# An antibody Fv against a bacterial HTH cro/C1-type domain

The binder covers a charged surface of helices and loops on a bacterial HTH cro/C1-type domain-containing protein. Nothing here has been made or tested: structures and binding effects alike are predictions.

Target: MENLKYNKIKVALAERDLSNKWLANKLGKTEMTVSRWVSNKCQPTIETLYKIAFVLEMEAKDLLSPIETLSNNKY

Starting Fv: VH: EVQLVQSGAEVKKPGASVKVSCKASGYTFTGFRIYWVRQAPGQGLEWIGEIYPRNGETNFNEKFKSRATLTVDTSTSTAYLELSSLRSEDTAVYYCARGPDFRYWGQGTLVTVSS VL: DIQMTQSPSSLSASVGDRVTITCKASQNINIDLAWFQQKPGKAPKGLIRSADELESGVPSRFSGSGSGTDFTLTISSLQPEDFATYYCQQDRSKPYTFGQGTKVEIK

This is the structural model for those sequences.
């Protein structure tokens, strides 16, 4: 798997001890869709990222990986 | 380990104010909202409101909005509930809890309001 | 505000019994429903969220079901440590609201 980790949704859920099912239900999405976000196989839209942040009660910017980690971590 | 440790029991007269503290540890304090809930003796649970320590944003149950003040001190990782104009029906155990889901609770603070 | 109504208010049961507690929401909350256990002198403890998702470390004798407005908590074989008061809680919209509680007494 050559997925760059653009989002930190997996970390955010783990810190809160919340499941993909929980998030999917809060957003009206499937667990498959959430699973793909969590593994960084695809990304939510910016609008959906804000909804994720709202439901997780956190800042949307904290769901994004710092650009430095992307350019330096994927050798 | 996540812990929320609350201040000790209080006895107040009607019309007074009370300030309950909730000290958080074991996690990044500014990353999670703090909820406040109360439970009158022999009664159920009632959500008072919440505060986001990162920016001080609050949201209240309308029932408490005029009398409740929520604050934080990020340097001590401590949240505060202040409830003013106390009445006997405010006698309850007051809990803090970490959002977004009541997974972690403080031990509770008994506030007794008696004339 | 979404009102949550539990029944019964209390019940007595023997060790090994199947216990069922119901919770009704005043409006549709999909599956945004959690169950809590509270023992005397303690803060509530989460058992189930999203109507049927058992929390980590909760015994499998606990289960939840329902959607929309009608929800059920079931304890398949009551144990002595299950003596407690149980609350449902909706997490669909703030203010979050709880049922009035169901006290389970073990004979």
């Amino acid at each position: 798997m050559e997925n760059l980790k653009y989002n930190k949704i997996k970390v955010a859920l783990a810190e809160r001890d919340l499941s993909n099912k929980w998030l999917a239900n809060k957003l009206g999405k499937t667990e498959m869709t959430v699973s793909r976000w969590v593994s960084n196989k695809c990304q939510p839209t910016i609008e959906t990222l804000y909804k994720i942040a709202f439901v997780l009660e956190m800042e949307a910017k904290d769901l994004l990986s710092p650009i430095e980690t992307l350019s330096n971590n994927k050798y | 380990e996540v812990q929320l440790v609350q201040s000790g029991a209080e006895v107040k007269k009607p019309g007074a104010s009370v300030k309950v503290s909730c000290k958080a540890s074991g996690y990044t304090f500014t990353g999670f909202r703090i909820y406040w809930v109360r439970q009158a003796p022999g009664q159920g649970l009632e959500w008072i409101g919440e505060i986001y320590p990162r920016n001080g944003e609050t949201n209240f149950n309308e029932k408490f909005k005029s009398r409740a003040t929520l604050t934080v001190d990020t340097s001590t990782s401590t949240a505060y509930l202040e409830l003013s104009s106390l009445r006997s029906e405010d006698t309850a155990v007051y809990y803090c809890a970490r959002g977004p889901d009541f997974r972690y609770w403080g031990q509770g603070t008994l506030v007794t309001v008696s004339s | 505000d979404i009102q949550m109504t539990q029944s019964p208010s209390s019940l007595s049961a023997s060790v090994g019994d199947r216990v069922t507690i119901t919770c009704k929401a005043s409006q549709n909350i999909n599956i945004d429903l959690a169950w809590f256990q509270q023992k005397p002198g303690k803060a509530p403890k989460g058992l189930i969220r999203s109507a049927d998702e058992l929390e980590s470390g909760v015994p499998s004798r606990f289960s939840g079901s329902g959607s929309g407005t009608d929800f059920t908590l079931t304890i398949s074989s009551l144990q002595p440590e299950d003596f407690a008061t149980y609350y449902c809680q909706q997490d669909r919209s703030k203010p979050y609201t709880f049922g009035q509680g169901t006290k389970v007494e073990i004979k």

Binder residues are marked VH or VL and numbered sequentially along each chain; unmarked residues are the target's. The starting Fv is the initial running best.

## 1. VL D32N and D91L

VL Asp32 (CDR-L1) and VL Asp91 (CDR-L3) both form salt bridges with Lys26. The doubly substituted binder is predicted to grip the target less tightly. No reliable pose emerges, but losing both negative charges beside the lysine is a plausible cause.

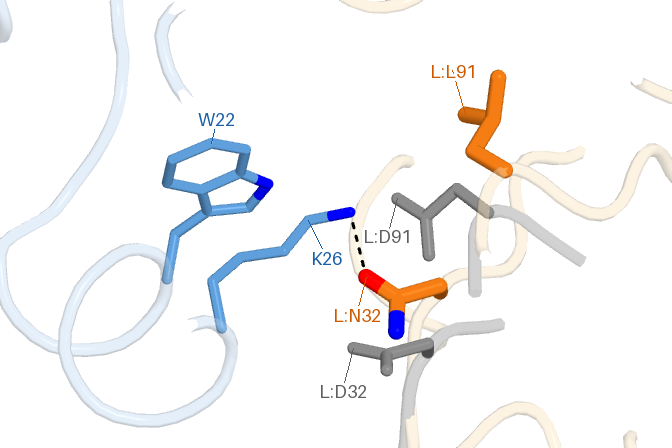
VL D32N and D91L beside Trp22 and Lys26, with old side chains gray, new ones orange and target residues blue. Here and below, any dashes link polar atoms that lie close in one sampled model; the discussion ignores those that don't recur across predictions.

## 2. VH G31S and VL D91F

VH Gly31 (CDR-H1) hydrogen-bonds to Arg16 through its backbone, while VL Asp91 pairs with Lys26. According to the prediction, this variant binds far worse than the running best. Its placement is uncertain. Serine may disturb a loop that needs glycine's flexibility, or phenylalanine may crowd a polar site.

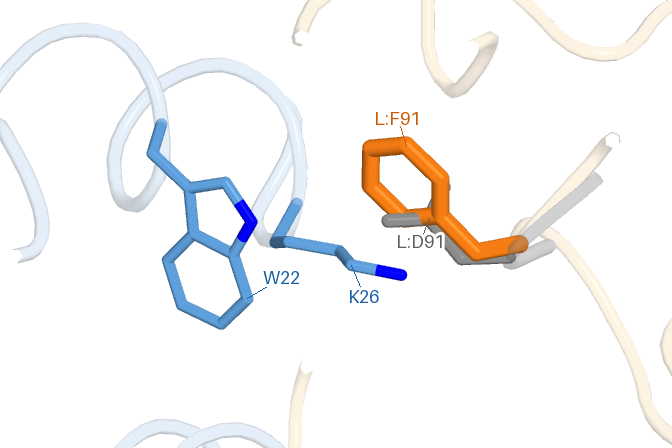
VL D91F with Trp22 and Lys26.

## 3. VL S50N and D91K

VL Ser50 (CDR-L2) grazes Trp22 and Asn25, and VL Asp91 offsets the charge of Lys26. If the binder takes on both substitutions, its engagement will likely be impaired. With no dependable structure, repulsion between VL Lys91 and Lys26 is only an inference, and the asparagine may contribute.

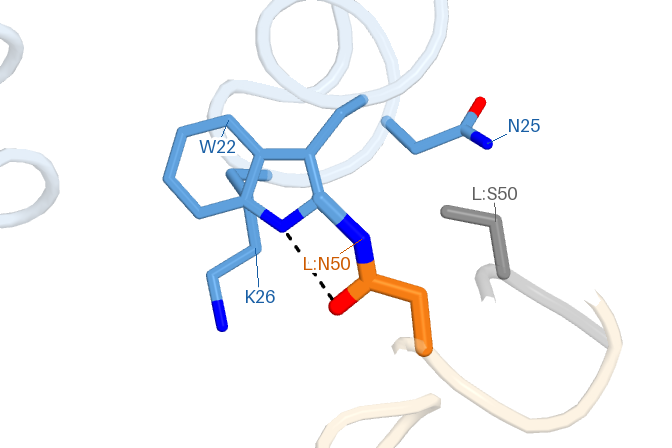
VL S50N with Trp22, Asn25 and Lys26.

## 4. VH G31R and Y35T

VH Gly31 bonds to Arg16, and VH Tyr35 (CDR-H1) lies against Glu57 and hydrogen-bonds to it. The binder with this pair is predicted to underperform the running best by a wide margin. The pose is unresolved. Arginine could repel Arg16, and threonine is probably too short to reach Glu57.

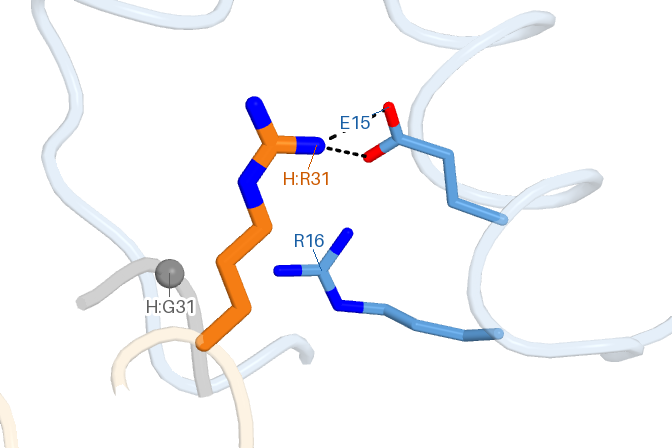
VH G31R with Glu15 and Arg16.

## 5. VH G99D

VH Gly99 (CDR-H3) makes only glancing contact with Glu57. Introduce G99D and what you get is a steep decline in predicted binding. The complex cannot be modelled with confidence, but aspartate probably brings unwelcome bulk and like charge toward Glu57, or strains the loop.

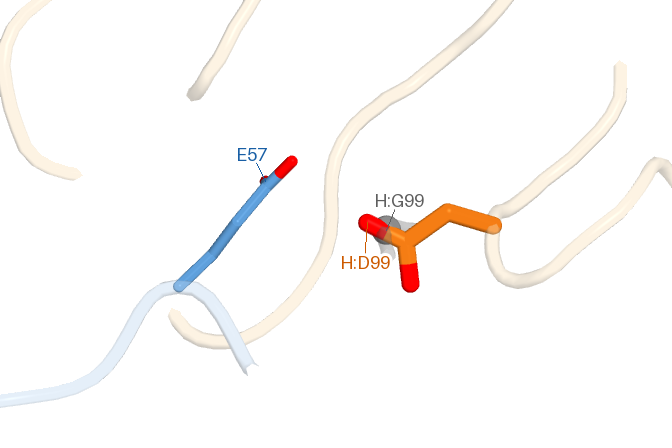
VH G99D beside Glu57.

## 6. VH G31W and F32W

Beside the bond from VH Gly31 to Arg16, VH Phe32 rests on Glu15 and Arg16. The double-tryptophan form is predicted to grip the target far less tightly. No trustworthy pose results; two large rings may simply overfill this part of CDR-H1.

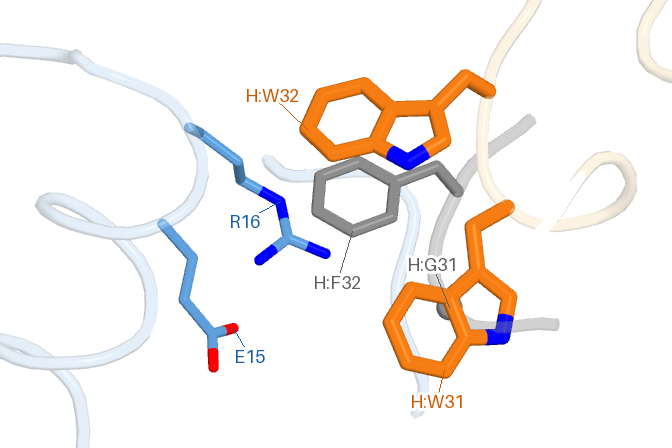
VH F32W and G31W with Glu15 and Arg16.

## 7. VH D101F

VH Asp101 (CDR-H3) brushes Arg16 and Leu18. According to the prediction, the D101F variant binds worse than the running best. Its contacts cannot be established. A small acid may suit the neighborhood of Arg16 better than a bulky, nonpolar ring.

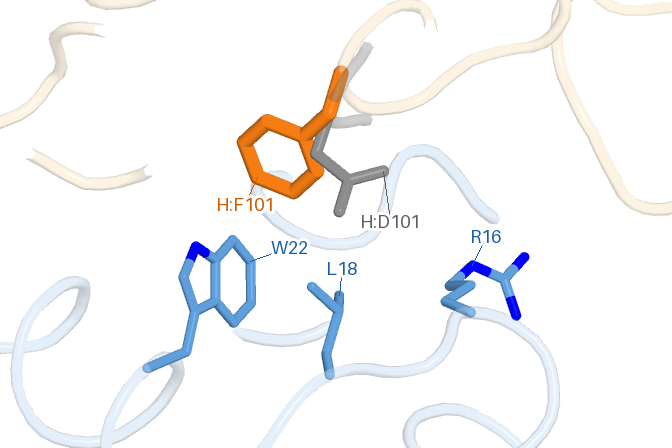
VH D101F with Arg16, Leu18 and Trp22.

## 8. VH R54G and R98I

VH Arg54 (CDR-H2) lies on Glu59 and forms a salt bridge with Asp62, close to the like-charged Lys61. VH Arg98 (CDR-H3) hydrogen-bonds to the Glu15 backbone. With both substitutions, engagement will likely be severely impaired. The binder has no settled pose, and losing either arginine's polar contacts could be responsible.

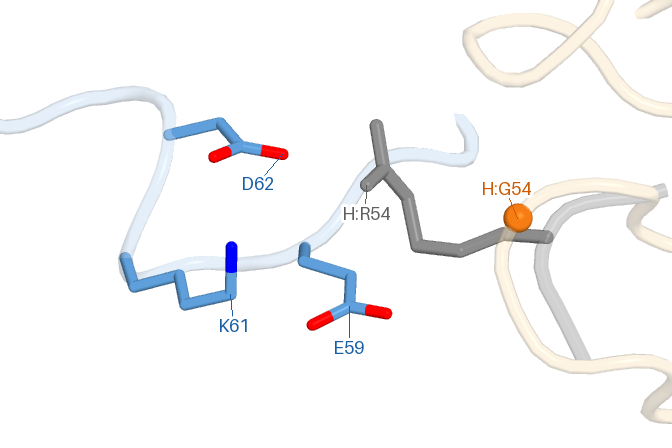
VH R54G with Glu59, Lys61 and Asp62.

## 9. VH R33K and VL D32S

VH Arg33 (CDR-H1) sits against Glu57, while VL Asp32 contacts Lys26 and forms a salt bridge with it. The binder with this pair is predicted to outbind the running best, and replaces it.

VH Lys33 stays against Glu57. VL Ser32 gives up the salt bridge for a hydrogen bond to Asn25, and neighboring VL Ile31 gains contact with Lys21. A smaller side chain may let CDR-L1 settle better on the helix, though this variant cannot apportion the credit.

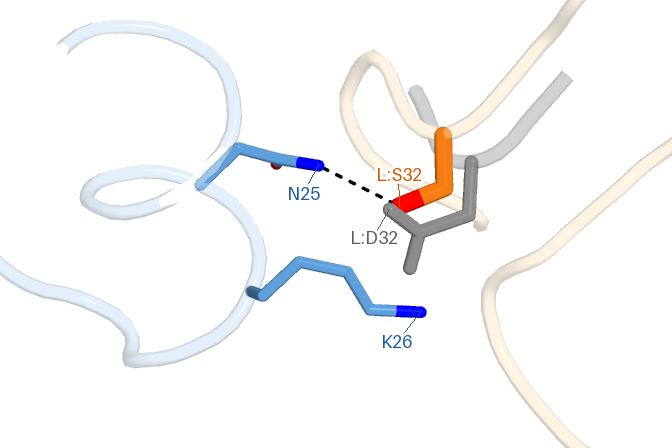
VL D32S with Asn25 and Lys26.

## 10. VH R54K

In the running best, VH Arg54 forms salt bridges with Glu59 and Asp62, near Lys61. Introduce R54K and you get an improvement in predicted binding, so the lysine is carried forward.

It still touches Glu59 and pairs with Asp62, but the Glu59 salt bridge goes. Elsewhere, VH Pro100 gains contact with Leu56. The slimmer cation may allow closer seating while still complementing this acidic patch.

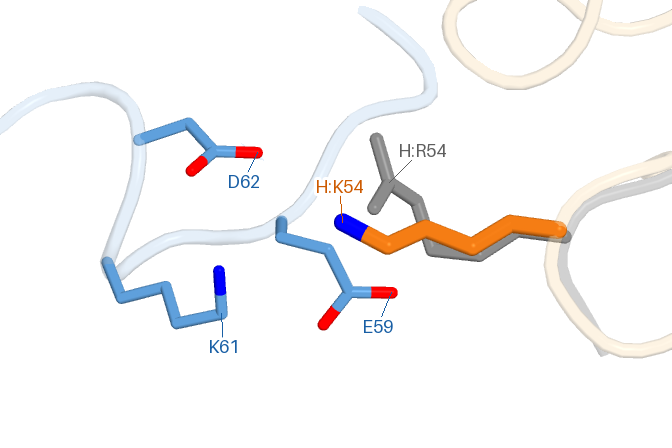
VH R54K with Glu59, Lys61 and Asp62.

## 11. VH Y104H and VL E55L

Neither VH Tyr104 (CDR-H3) nor VL Glu55 (CDR-L2) touches the target consistently. The doubly substituted form is predicted to grip more tightly and becomes the running best.

The new residues make no lasting contact either. However, VH Tyr52 gains a hydrogen bond to Glu59 and VL Arg49 now rests on Trp22, while VH Arg103 loses its bond to the Asp17 backbone. The benefit is presumably indirect, perhaps through loop positioning, and could come from either substitution.

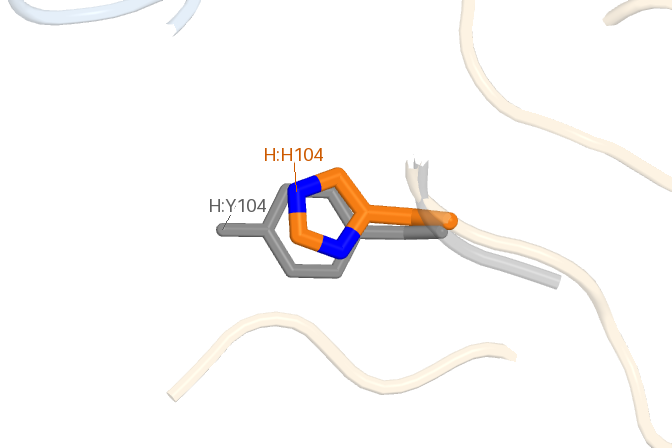
VH Y104H, with no target residue near enough to draw.

## 12. VL S32D

VL Ser32 hydrogen-bonds to Asn25, and this substitution restores the original aspartate. According to the prediction, the variant binds worse than the running best, so serine stays.

The aspartate keeps the Asn25 bond, and both it and VL Asp91 form salt bridges with Lys26. Yet VL Asp91 loses its hydrogen bond to Trp22, VL Ile31 leaves Lys21, and VH Tyr52 loses its bond to Glu59. Pairing with Lys26 seems to cost a better overall fit.

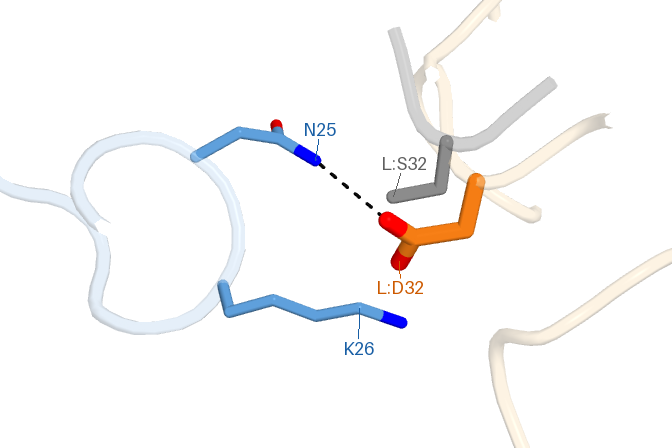
VL S32D with Asn25 and Lys26.

## 13. VL R49K

The framework residue VL Arg49 hydrogen-bonds to the Asp17 backbone and lies against Leu18 and Trp22. If the binder takes on R49K, its engagement will likely be preserved; the running best keeps arginine. Lysine retains the backbone bond and the Leu18 contact, suggesting that the lost Trp22 contact matters little.

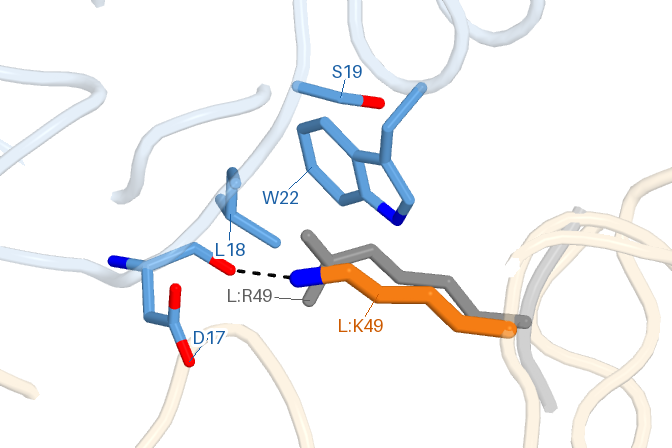
VL R49K with Asp17, Leu18, Ser19 and Trp22.

## 14. VH Y52H and R103N

VH Tyr52 (CDR-H2) hydrogen-bonds to Glu59, and VH Arg103 (CDR-H3) forms a salt bridge with Asp17. The binder with this pair is predicted to roughly match the running best, which stands. Histidine bonds to the Glu57 backbone instead, while asparagine only skims Asp17. Either both original contacts are dispensable, or the substitutions offset each other.

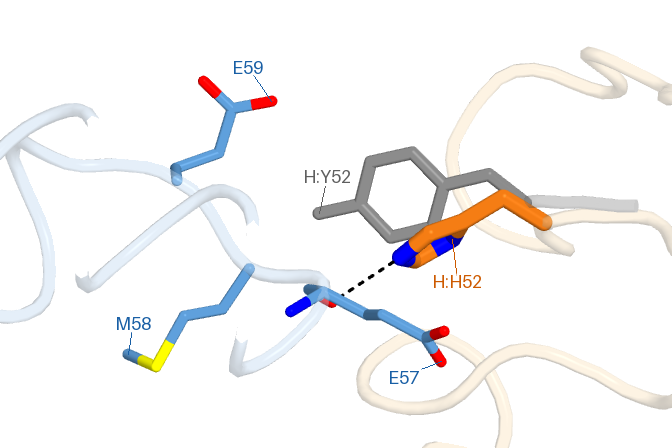
VH Y52H with Glu57, Met58 and Glu59.

## 15. VH F32Y and K33W

VH Phe32 rests on Arg16, and VH Lys33 on Glu57. Introduce both substitutions and the result is a large decline in predicted binding. The new rings touch the same residues, but VH Gly31 loses its backbone bond to Arg16. Added bulk may displace CDR-H1, and tryptophan also removes a positive charge beside Glu57.

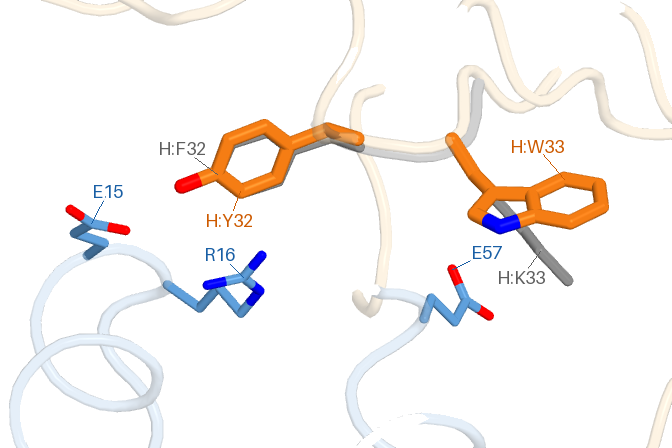
VH F32Y and K33W with Glu15, Arg16 and Glu57.

## What this target wants

The best design comes from variant 11 and carries VH R33K, R54K and Y104H with VL D32S and E55L. Its interface is confidently modelled, and it is predicted to bind far better than the starting Fv.

Final Fv: VH: EVQLVQSGAEVKKPGASVKVSCKASGYTFTGFKIYWVRQAPGQGLEWIGEIYPKNGETNFNEKFKSRATLTVDTSTSTAYLELSSLRSEDTAVYYCARGPDFRHWGQGTLVTVSS VL: DIQMTQSPSSLSASVGDRVTITCKASQNINISLAWFQQKPGKAPKGLIRSADELLSGVPSRFSGSGSGTDFTLTISSLQPEDFATYYCQQDRSKPYTFGQGTKVEIK

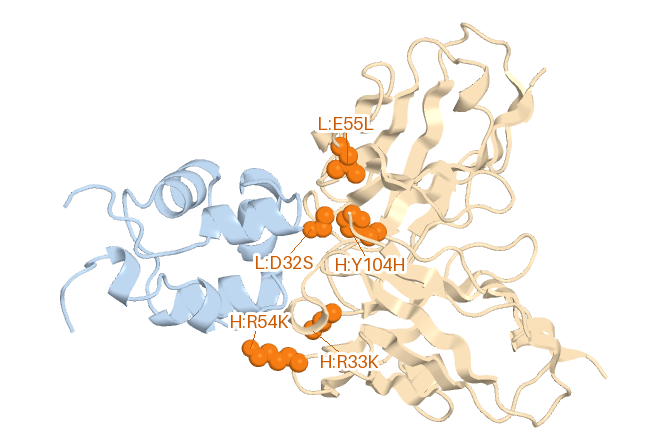
The final complex, with the target pale blue, the binder pale orange and side chains that differ from the start as orange spheres.

Around Glu57 and Glu59, the predictions favor positive charges and hydrogen-bond donors: VH Lys33, VH Tyr35 and VL Lys94 at Glu57, and lysine over arginine at VH 54. Arg16 is held by VH Gly31, VH Phe32 and VH Pro100. Every variant altering VH Gly31 or VH Phe32 fares much worse, though always with a second substitution.

On the helix from Lys21 to Lys26, the predictions favor small, polar VL Ser32 at Asn25 and retaining VL Asp91, which bonds to Trp22 and, through its backbone, Lys26. VL Asp52 supplies the counter-charge for Lys21. Either long basic residue suits VL 49, and the VH His104 and VL Leu55 pair is worth keeping despite its lack of steady target contact.

The predictions argue against extra bulk in CDR-H1, an acid at VH 99, phenylalanine at VH 101, and adding salt bridges to Lys26 at the expense of the surrounding fit.